The target is GrlR from Maricaulaceae, a negative regulator of the type III secretion system; the sequence here may be just one domain of it. The site is a patch of strands and loops that mixes charged and hydrophobic side chains.

Target: MNNGLYIASFRTPLDDAKGVIMIQDQKVMGGDSGMYYVGSVSGPDNDLQVKMVVTNHDPSRLSVFGEFDKFALTLTGKREGDSYVFQGRADAAPSMRFEAVLEKAAD

Starting nanobody: DVQLVESGGGLVQAGGSLRLSCAASGFTFSSYAMYWGRQAPGKGREWVSGISSDGGTTAYASSVKGRFTISRDNAKNTLYLQMNNLKPEDTALYYCARKGEGGSGLAYWGQGTQVTVSS

Here is the predicted structure of the unmutated complex.
């Protein structure tokens, strides 16, 4: 996965949000106004694997994934043009599909 | 502006049922996903259930799946939680909530309604 800054669009059936993610040397770091994310990406552009921990940094907010402060995501994805598309599930809400699209914003 | 007022709590025997209501005002109710949460004594806040803005998609915490049913009536600006087969561990302050503007997470919730399940 190419290094750079990405705009991430997330969605589940119950929530959608946008955040900013930096990919650098297989490390994933980012956040939005409620959560920050730290993890890693591996594999080729047609078979990407992401493992992330999402942490609440705004005590006035609650997670919609069944855990209030911290949870893990496991995602698989691939490159589509200049974007990357991912899908997977949170450990806390395994019945709810998670989708993300990352669009490169800067190098 | 945003007001969420819960009702329907009370004292109930284990195995019993309650129906909670949440009256919403100060926003376009039908445009937002809505949620139930709870807080037991000495514990943090726990997500219980969520429902999409049109009611077509629901989700539940594993601890309540199969026993609780979330629903909404967009014409009445009201969210519901039907609680069946109640257990002592369901004892908590129950509150309804709405998603915040921008970012992820919930930003508005009511004062809550107390549910006490005796054994």
């Amino acid at each position: 996965m190419n290094n750079g800054l990405y705009i991430a669009s997330f969605r589940t059936p119950l929530d959608d949000a946008k955040g900013v993610i930096m990919i650098q040397d297989q490390k994933v770091m980012g956040g939005d106004s409620g959560m920050y994310y730290v993890g890693s990406v591996s594999g080729p552009d047609n078979d990407l694997q992401v493992k992330m921990v999402v942490t609440n940094h705004d005590p006035s907010r609650l997670s919609v994934f069944g855990e209030f402060d911290k949870f893990a995501l496991t995602l698989t994805g691939k490159r589509e043009g200049d974007s990357y598309v991912f899908q997977g599930r949170a450990d806390a809400a395994p019945s709810m599909r998670f989708e993300a699209v990352l669009e490169k914003a800067a190098d | 502006d945003v007001q969420l007022v819960e009702s329907g709590g009370g004292l109930v025997q284990a195995g019993g049922s309650l129906r909670l209501s949440c009256a919403a005002s100060g926003f376009t109710f039908s445009s937002y996903a809505m949620y139930w949460g709870r807080q037991a004594p000495g514990k943090g806040r726990e997500w219980v259930s969520g429902i999409s803005s049109d009611g077509g998609t629901t989700a539940y915490a594993s601890s309540v799946k199969g026993r609780f049913t979330i629903s909404r009536d967009n014409a009445k600006n009201t969210l519901y939680l039907q609680m069946n087969n109640l257990k002592p561990e369901d004892t908590a302050l129950y509150y309804c909530a709405r998603k915040g503007e921008g970012g992820s997470g919930l930003a508005y919730w009511g004062q809550g309604t107390q549910v006490t399940v005796s054994s």

Numbering runs sequentially along each chain, with no antibody scheme. All structures and binding effects below are computed, so treat them as presumably sensible guesses rather than measurements. Each round changes the parent, meaning the best binder so far.

Round 1 swaps G to Q at position 100 and S to D at position 104, both in CDR3. The starting design has no reliable placement on the target, so there are no old contacts to describe. The modelled interaction is essentially unchanged, and the placement stays uncertain.

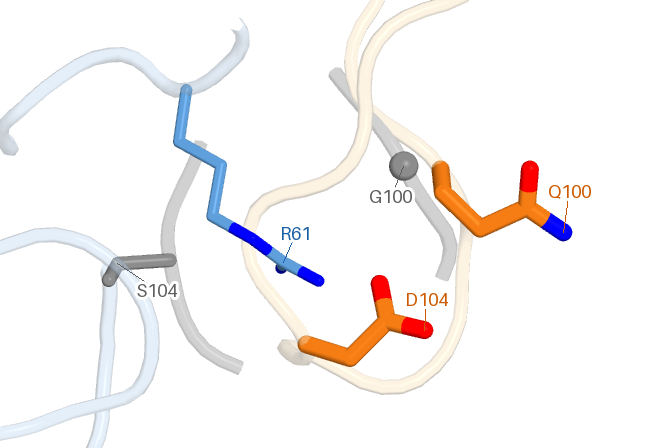
G to Q at position 100 and S to D at position 104 near target R61, with the old binder laid onto the new pose (old side chains gray, new ones orange, target residues blue). In every panel, a dashed line is a polar contact in that particular model; only those that persist from model to model count as bonds in the text.

Round 2 takes the same unplaced parent and swaps A to G at position 33, in CDR1. By the score it is about level. Removing this methyl group does not settle the binder, and the swap is dropped.

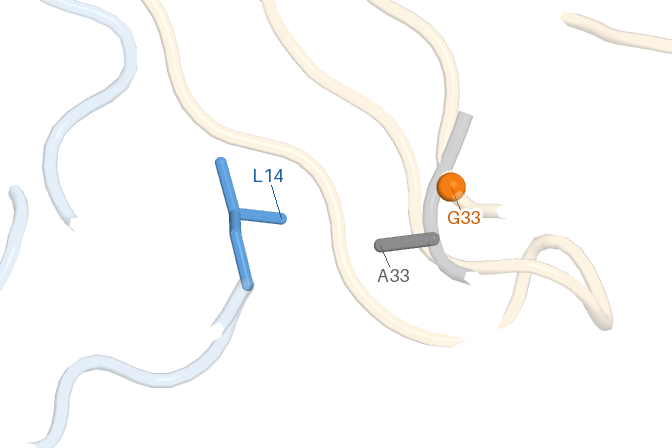
A to G at position 33, beside target L14.

Round 3 tries S to Q at position 104 and L to N at position 106, again with no dependable old contacts. The prediction hardly moves. The two CDR3 amides leave the pose unresolved, so the parent stays.

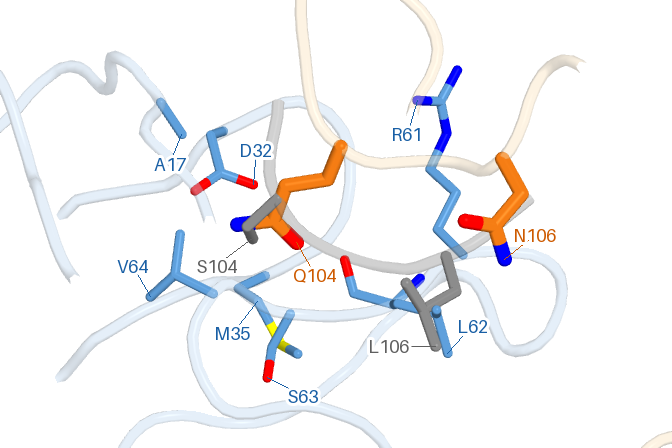
S to Q at position 104 and L to N at position 106, near target D32, L62 and V64.

Round 4 replaces two CDR3 glycines without known partners: G to R at position 100 and G to T at position 105. The modelled interaction gets stronger, and both swaps are carried forward. A pose now emerges, with binder T105 resting against target R61 and L62. Binder R100 sits near target R61, a like-charge pairing that does not explain a gain. Replacing glycines may stiffen the loop, but this round cannot divide the credit.

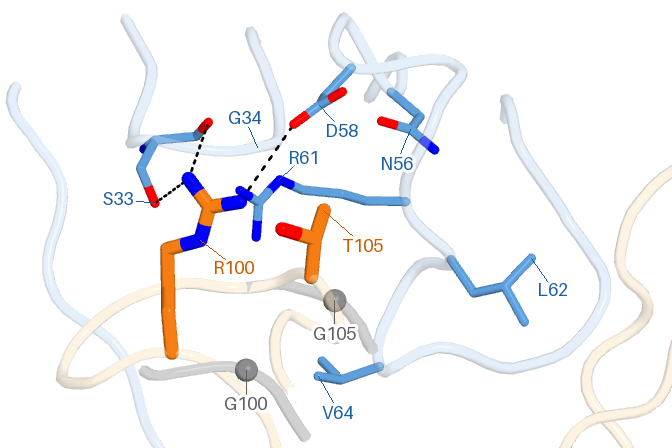
G to R at position 100 and G to T at position 105, near target G34, R61 and L62.

Round 5 makes K to D at position 99 and A to V at position 107, both in CDR3. Binder K99 lies against target D15, D16 and V64, forming a salt bridge to D15 and a hydrogen bond to the D16 backbone; binder A107 only grazes target R61. The variant is far inferior by the score and loses its defined pose. An acid facing two target aspartates is the likely problem, though the valine may contribute.

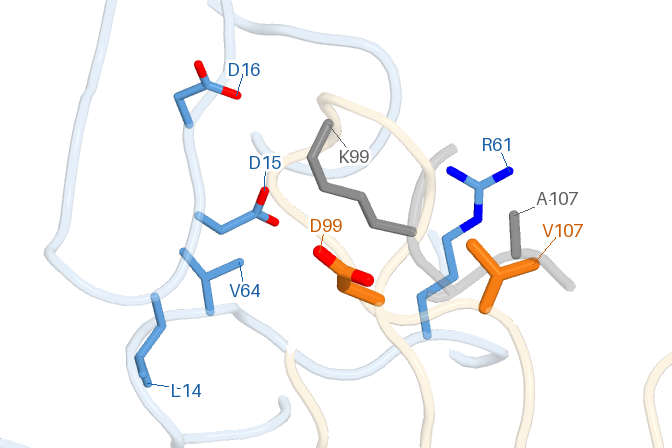
K to D at position 99 and A to V at position 107, with target D15, D16 and R61.

Round 6 combines A to S at position 33, where alanine contacts target L14, with T to G at position 105, where threonine meets target R61 and L62. The modelled interaction gets weaker, and the placement becomes uncertain. Lost threonine packing or a polar group beside the leucine could be responsible.

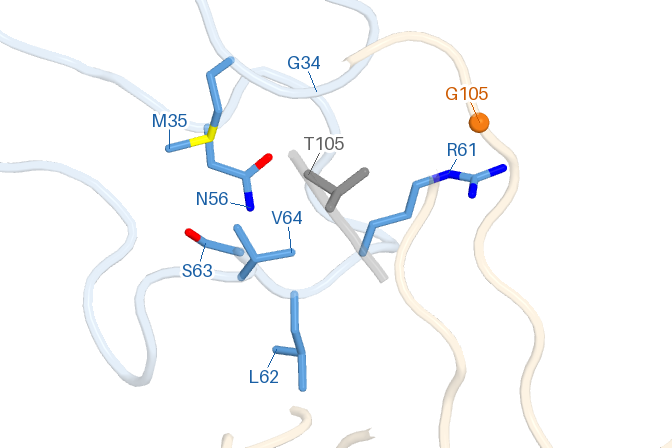
T to G at position 105, laid onto the parent's pose near target R61 and L62.

Round 7 swaps K to H at position 99, replacing the lysine paired with target D15. This is inferior by the score, with no trustworthy pose. Histidine is shorter and mostly neutral, which suggests that the acidic patch needs a positive charge with reach.

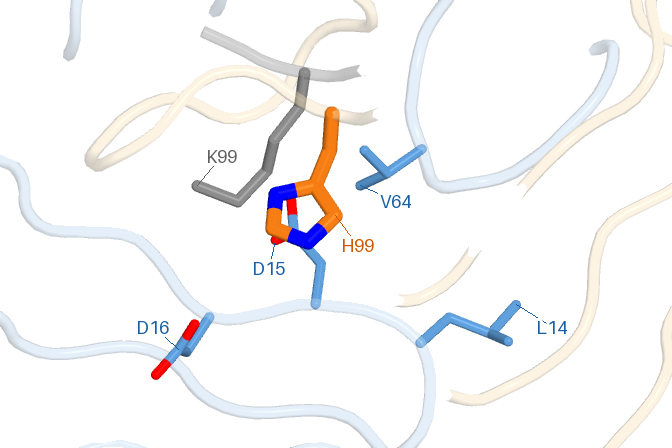
K to H at position 99, facing target D15, D16 and V64.

Round 8 brings R to E at position 100 and L to S at position 106. The arginine is close to target R61, while the leucine nestles against target L62 and shares a backbone hydrogen bond with it. The result is a weaker modelled interaction and an unsettled pose. Glutamate might have attracted target R61, but any such benefit is apparently outweighed, perhaps by lost leucine packing.

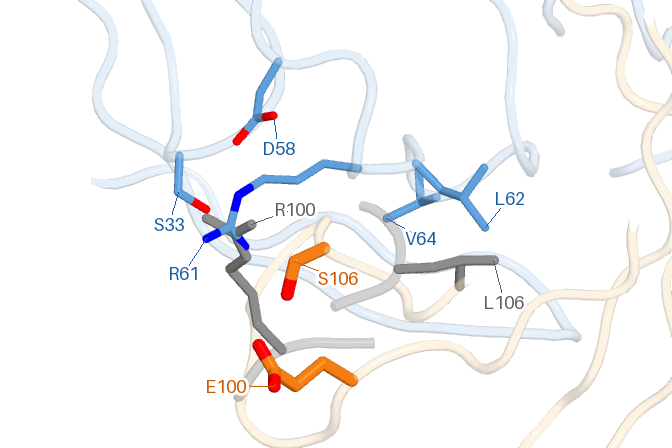
R to E at position 100 and L to S at position 106, near target R61 and L62.

Round 9 revisits those neighbours of target R61 and L62, with R to I at position 100 and L to N at position 106. By the score, the variant is inferior, and it cannot be placed reliably. Both rounds put a polar residue where two leucines met, a plausible shared cause, but both also remove the arginine.

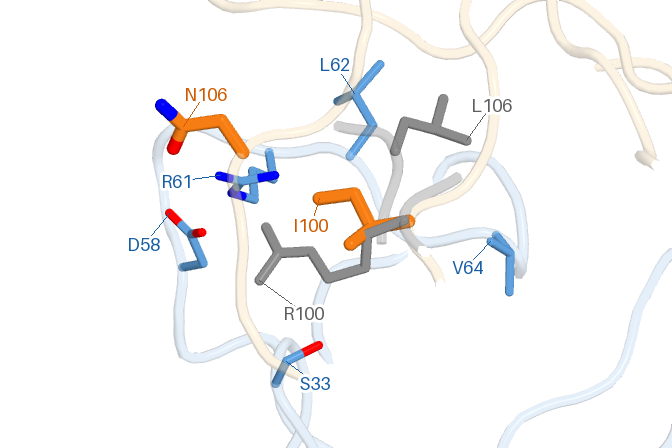
R to I at position 100 and L to N at position 106, laid onto the parent's pose near target R61 and L62.

Round 10 swaps E to K at position 101 and G to E at position 103, in CDR3. The old glutamate has no consistent partner, and the glycine brushes target D16, A17 and S33. The modelled interaction strengthens, making this the new parent. Binder E103 forms a salt bridge with target R61 and a backbone hydrogen bond with target D16, which binder K101 just reaches. Nearby, binder G102 bonds to target D16, binder S104 switches from target D32 to D15, and framework W47 replaces R45 against target L62. Better charge matching probably helps, though neither swap is tested alone.

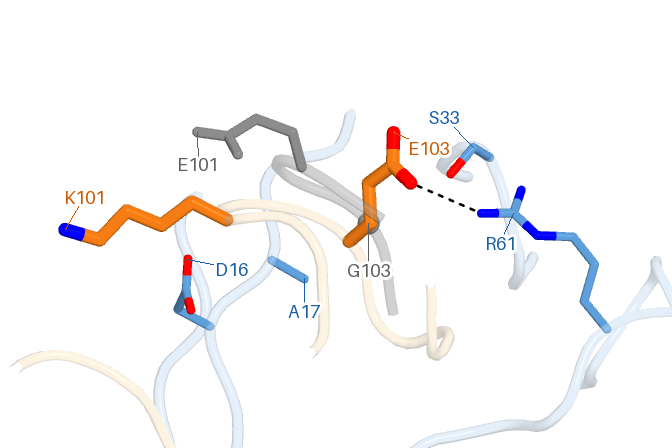
E to K at position 101 and G to E at position 103, with target D16 and R61.

Round 11 pairs G to L at position 50, in CDR2, with K to E at position 101. The old residues make only glancing contact with target L14 and D16, respectively. The modelled interaction gets much weaker, and no clear pose survives. Leucine may crowd the interface, and glutamate may be repelled by the target's aspartates.

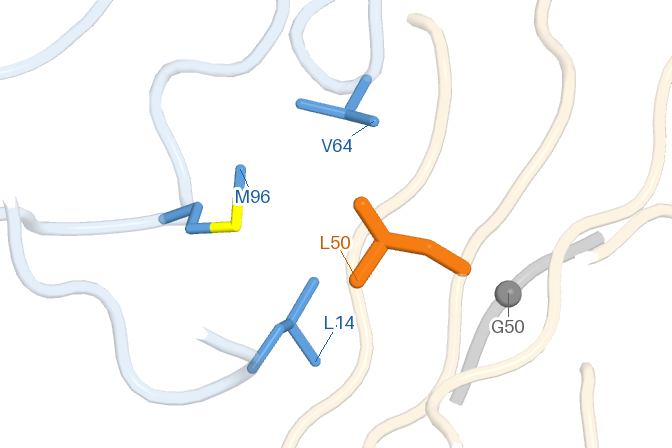
G to L at position 50, near target L14, V64 and M96.

Round 12 repeats A to G at position 33, where the alanine now leans on target L14. The variant is far superior by the score and becomes the parent. The glycine itself only skims target D15, but binder Y35 gains packing against target L14 and hydrogen bonds to D15 and the V64 backbone, giving up its bond to the L14 backbone. Binder S52 loses contact with target P13, and binder S62 loses a hydrogen bond to target E67. Removing the methyl probably lets the tyrosine seat better. The same swap made no real difference in round 2, so its value seems to depend on the CDR3 changes made since.

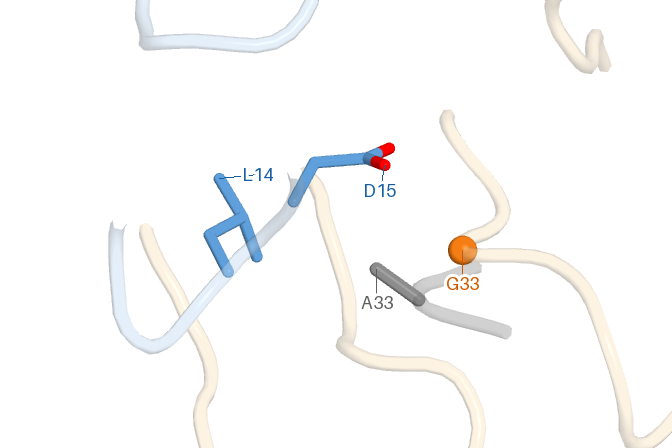
A to G at position 33, beside target L14 and D15.

Round 13 tests T to G at position 105 alone. The threonine fits against target G34, R61 and L62 and hydrogen bonds to R61. Without it, the modelled interaction is much weaker and the pose is no longer dependable. This isolates the threonine's importance, presumably for both its contacts and its restraint on the loop.

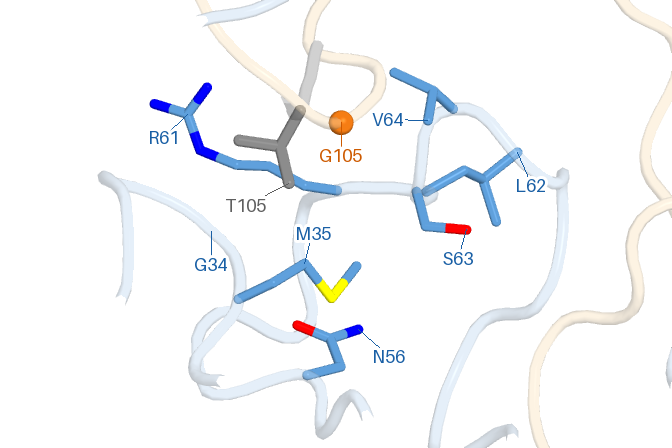
T to G at position 105, among target G34, R61 and L62.

Round 14 makes S to M at position 52, a CDR2 contact with target L14, and R to Q at position 100, near target R61. The pair proves far inferior by the score, leaving the placement in doubt. Methionine may be too bulky here, or the arginine may help in a way its contacts do not reveal.

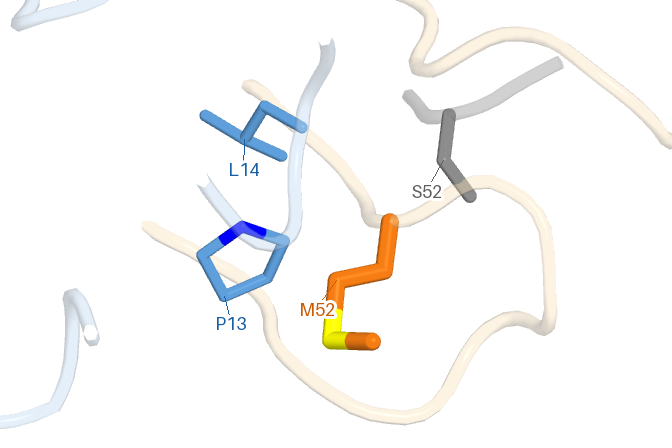
S to M at position 52, beside target P13 and L14.

Round 15 swaps T to Q at position 105, the residue seated against target G34, R61 and L62. The modelled interaction weakens. Yet glutamine keeps those contacts and the bond to R61, and adds hydrogen bonds to target N56 and the D58 backbone. The contacts do not explain the loss; one possibility is the cost of ordering a longer side chain.

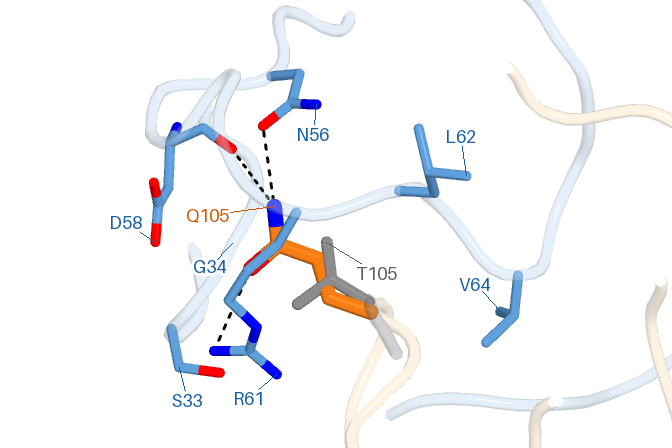
T to Q at position 105, with target N56, D58, R61 and L62.

Round 16 introduces S to F at position 104 and T to Y at position 105. The serine hydrogen bonds to target D32 and pairs backbones with V64, while the threonine sits as before. By the score, this is far inferior. The phenylalanine contacts target F10, D16, A17, D32, V64 and F65; the tyrosine meets target S33 and keeps R61 but leaves G34 and L62. Binder Y35 and W47 lose their bonds to the target backbone, and W47 comes off target L62, suggesting that the rings displace the rest of the interface.

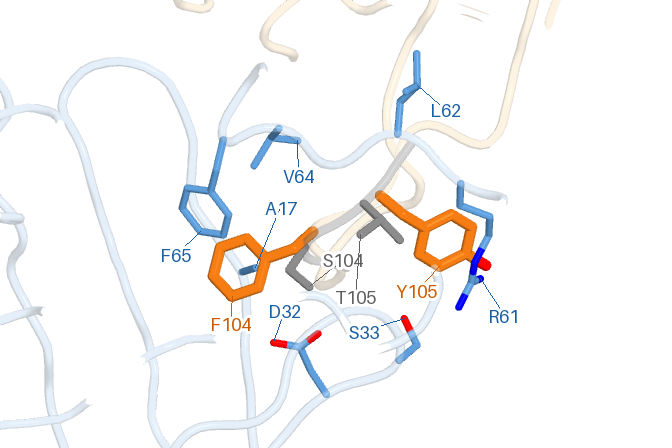
S to F at position 104 and T to Y at position 105, near target D32, R61 and F65.

Round 17 makes only S to F at position 104, removing the hydroxyl that bonds to target D32. The modelled interaction is weaker than the parent's. The ring again finds broad contact, including target F10 and F65, and binder T57, S62 and E103 gain contacts. However, binder Y35 loses its bond to target V64, and binder W47 leaves target L62 and E67. The new packing apparently fails to repay these losses, and the larger drop in round 16 suggests that the tyrosine did additional harm.

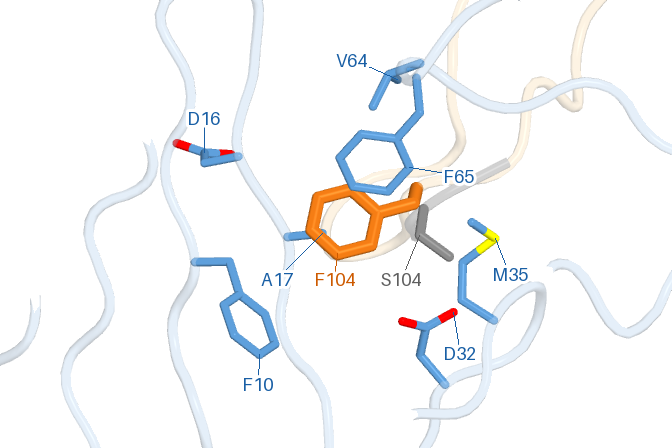
S to F at position 104, among target F10, D32, V64 and F65.

The best design is the one from round 12, far superior to the start by the score, with a moderately confident predicted interface. It carries G33, R100, K101, E103 and T105.

Final nanobody: DVQLVESGGGLVQAGGSLRLSCAASGFTFSSYGMYWGRQAPGKGREWVSGISSDGGTTAYASSVKGRFTISRDNAKNTLYLQMNNLKPEDTALYYCARKRKGESTLAYWGQGTQVTVSS

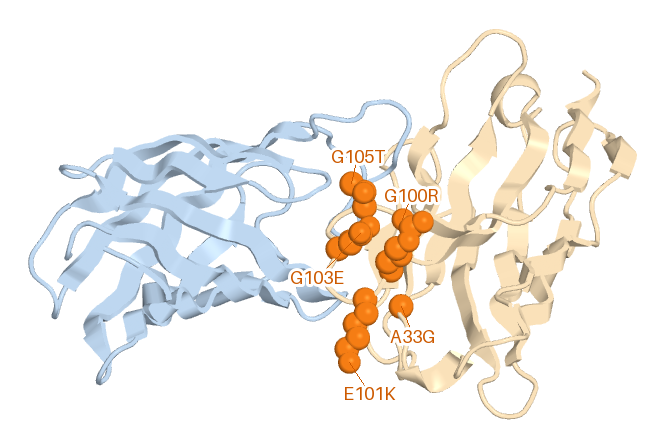
The final complex, with the target pale blue, the binder pale orange and side chains that differ from the start as orange spheres.

For this target, the predictions favor a CDR3 that matches the local charges: a long positive side chain at position 99 for target D15 and D16, and probably an acid at 103 for target R61. They favor compact polar residues next, with serine at 104 for target D32 and threonine at 105 against target G34, R61 and L62. Leucine at 106 meets target L62, while the loop's backbone pairs with target K18, L62 and V64. Outside CDR3, glycine at 33 appears to let binder Y35 engage target L14, D15 and V64, and framework W47 covers target L62, G66 and E67.

The predictions disfavor histidine at binder position 99, phenylalanine at 104, and glycine or longer side chains at 105. Less certainly, since those swaps came in pairs, they also disfavor acids at 99 and 101, bulk at 50 and 52, polar residues at 106, and replacing R100. Extra contacts at one position are no guarantee of a stronger modelled interaction.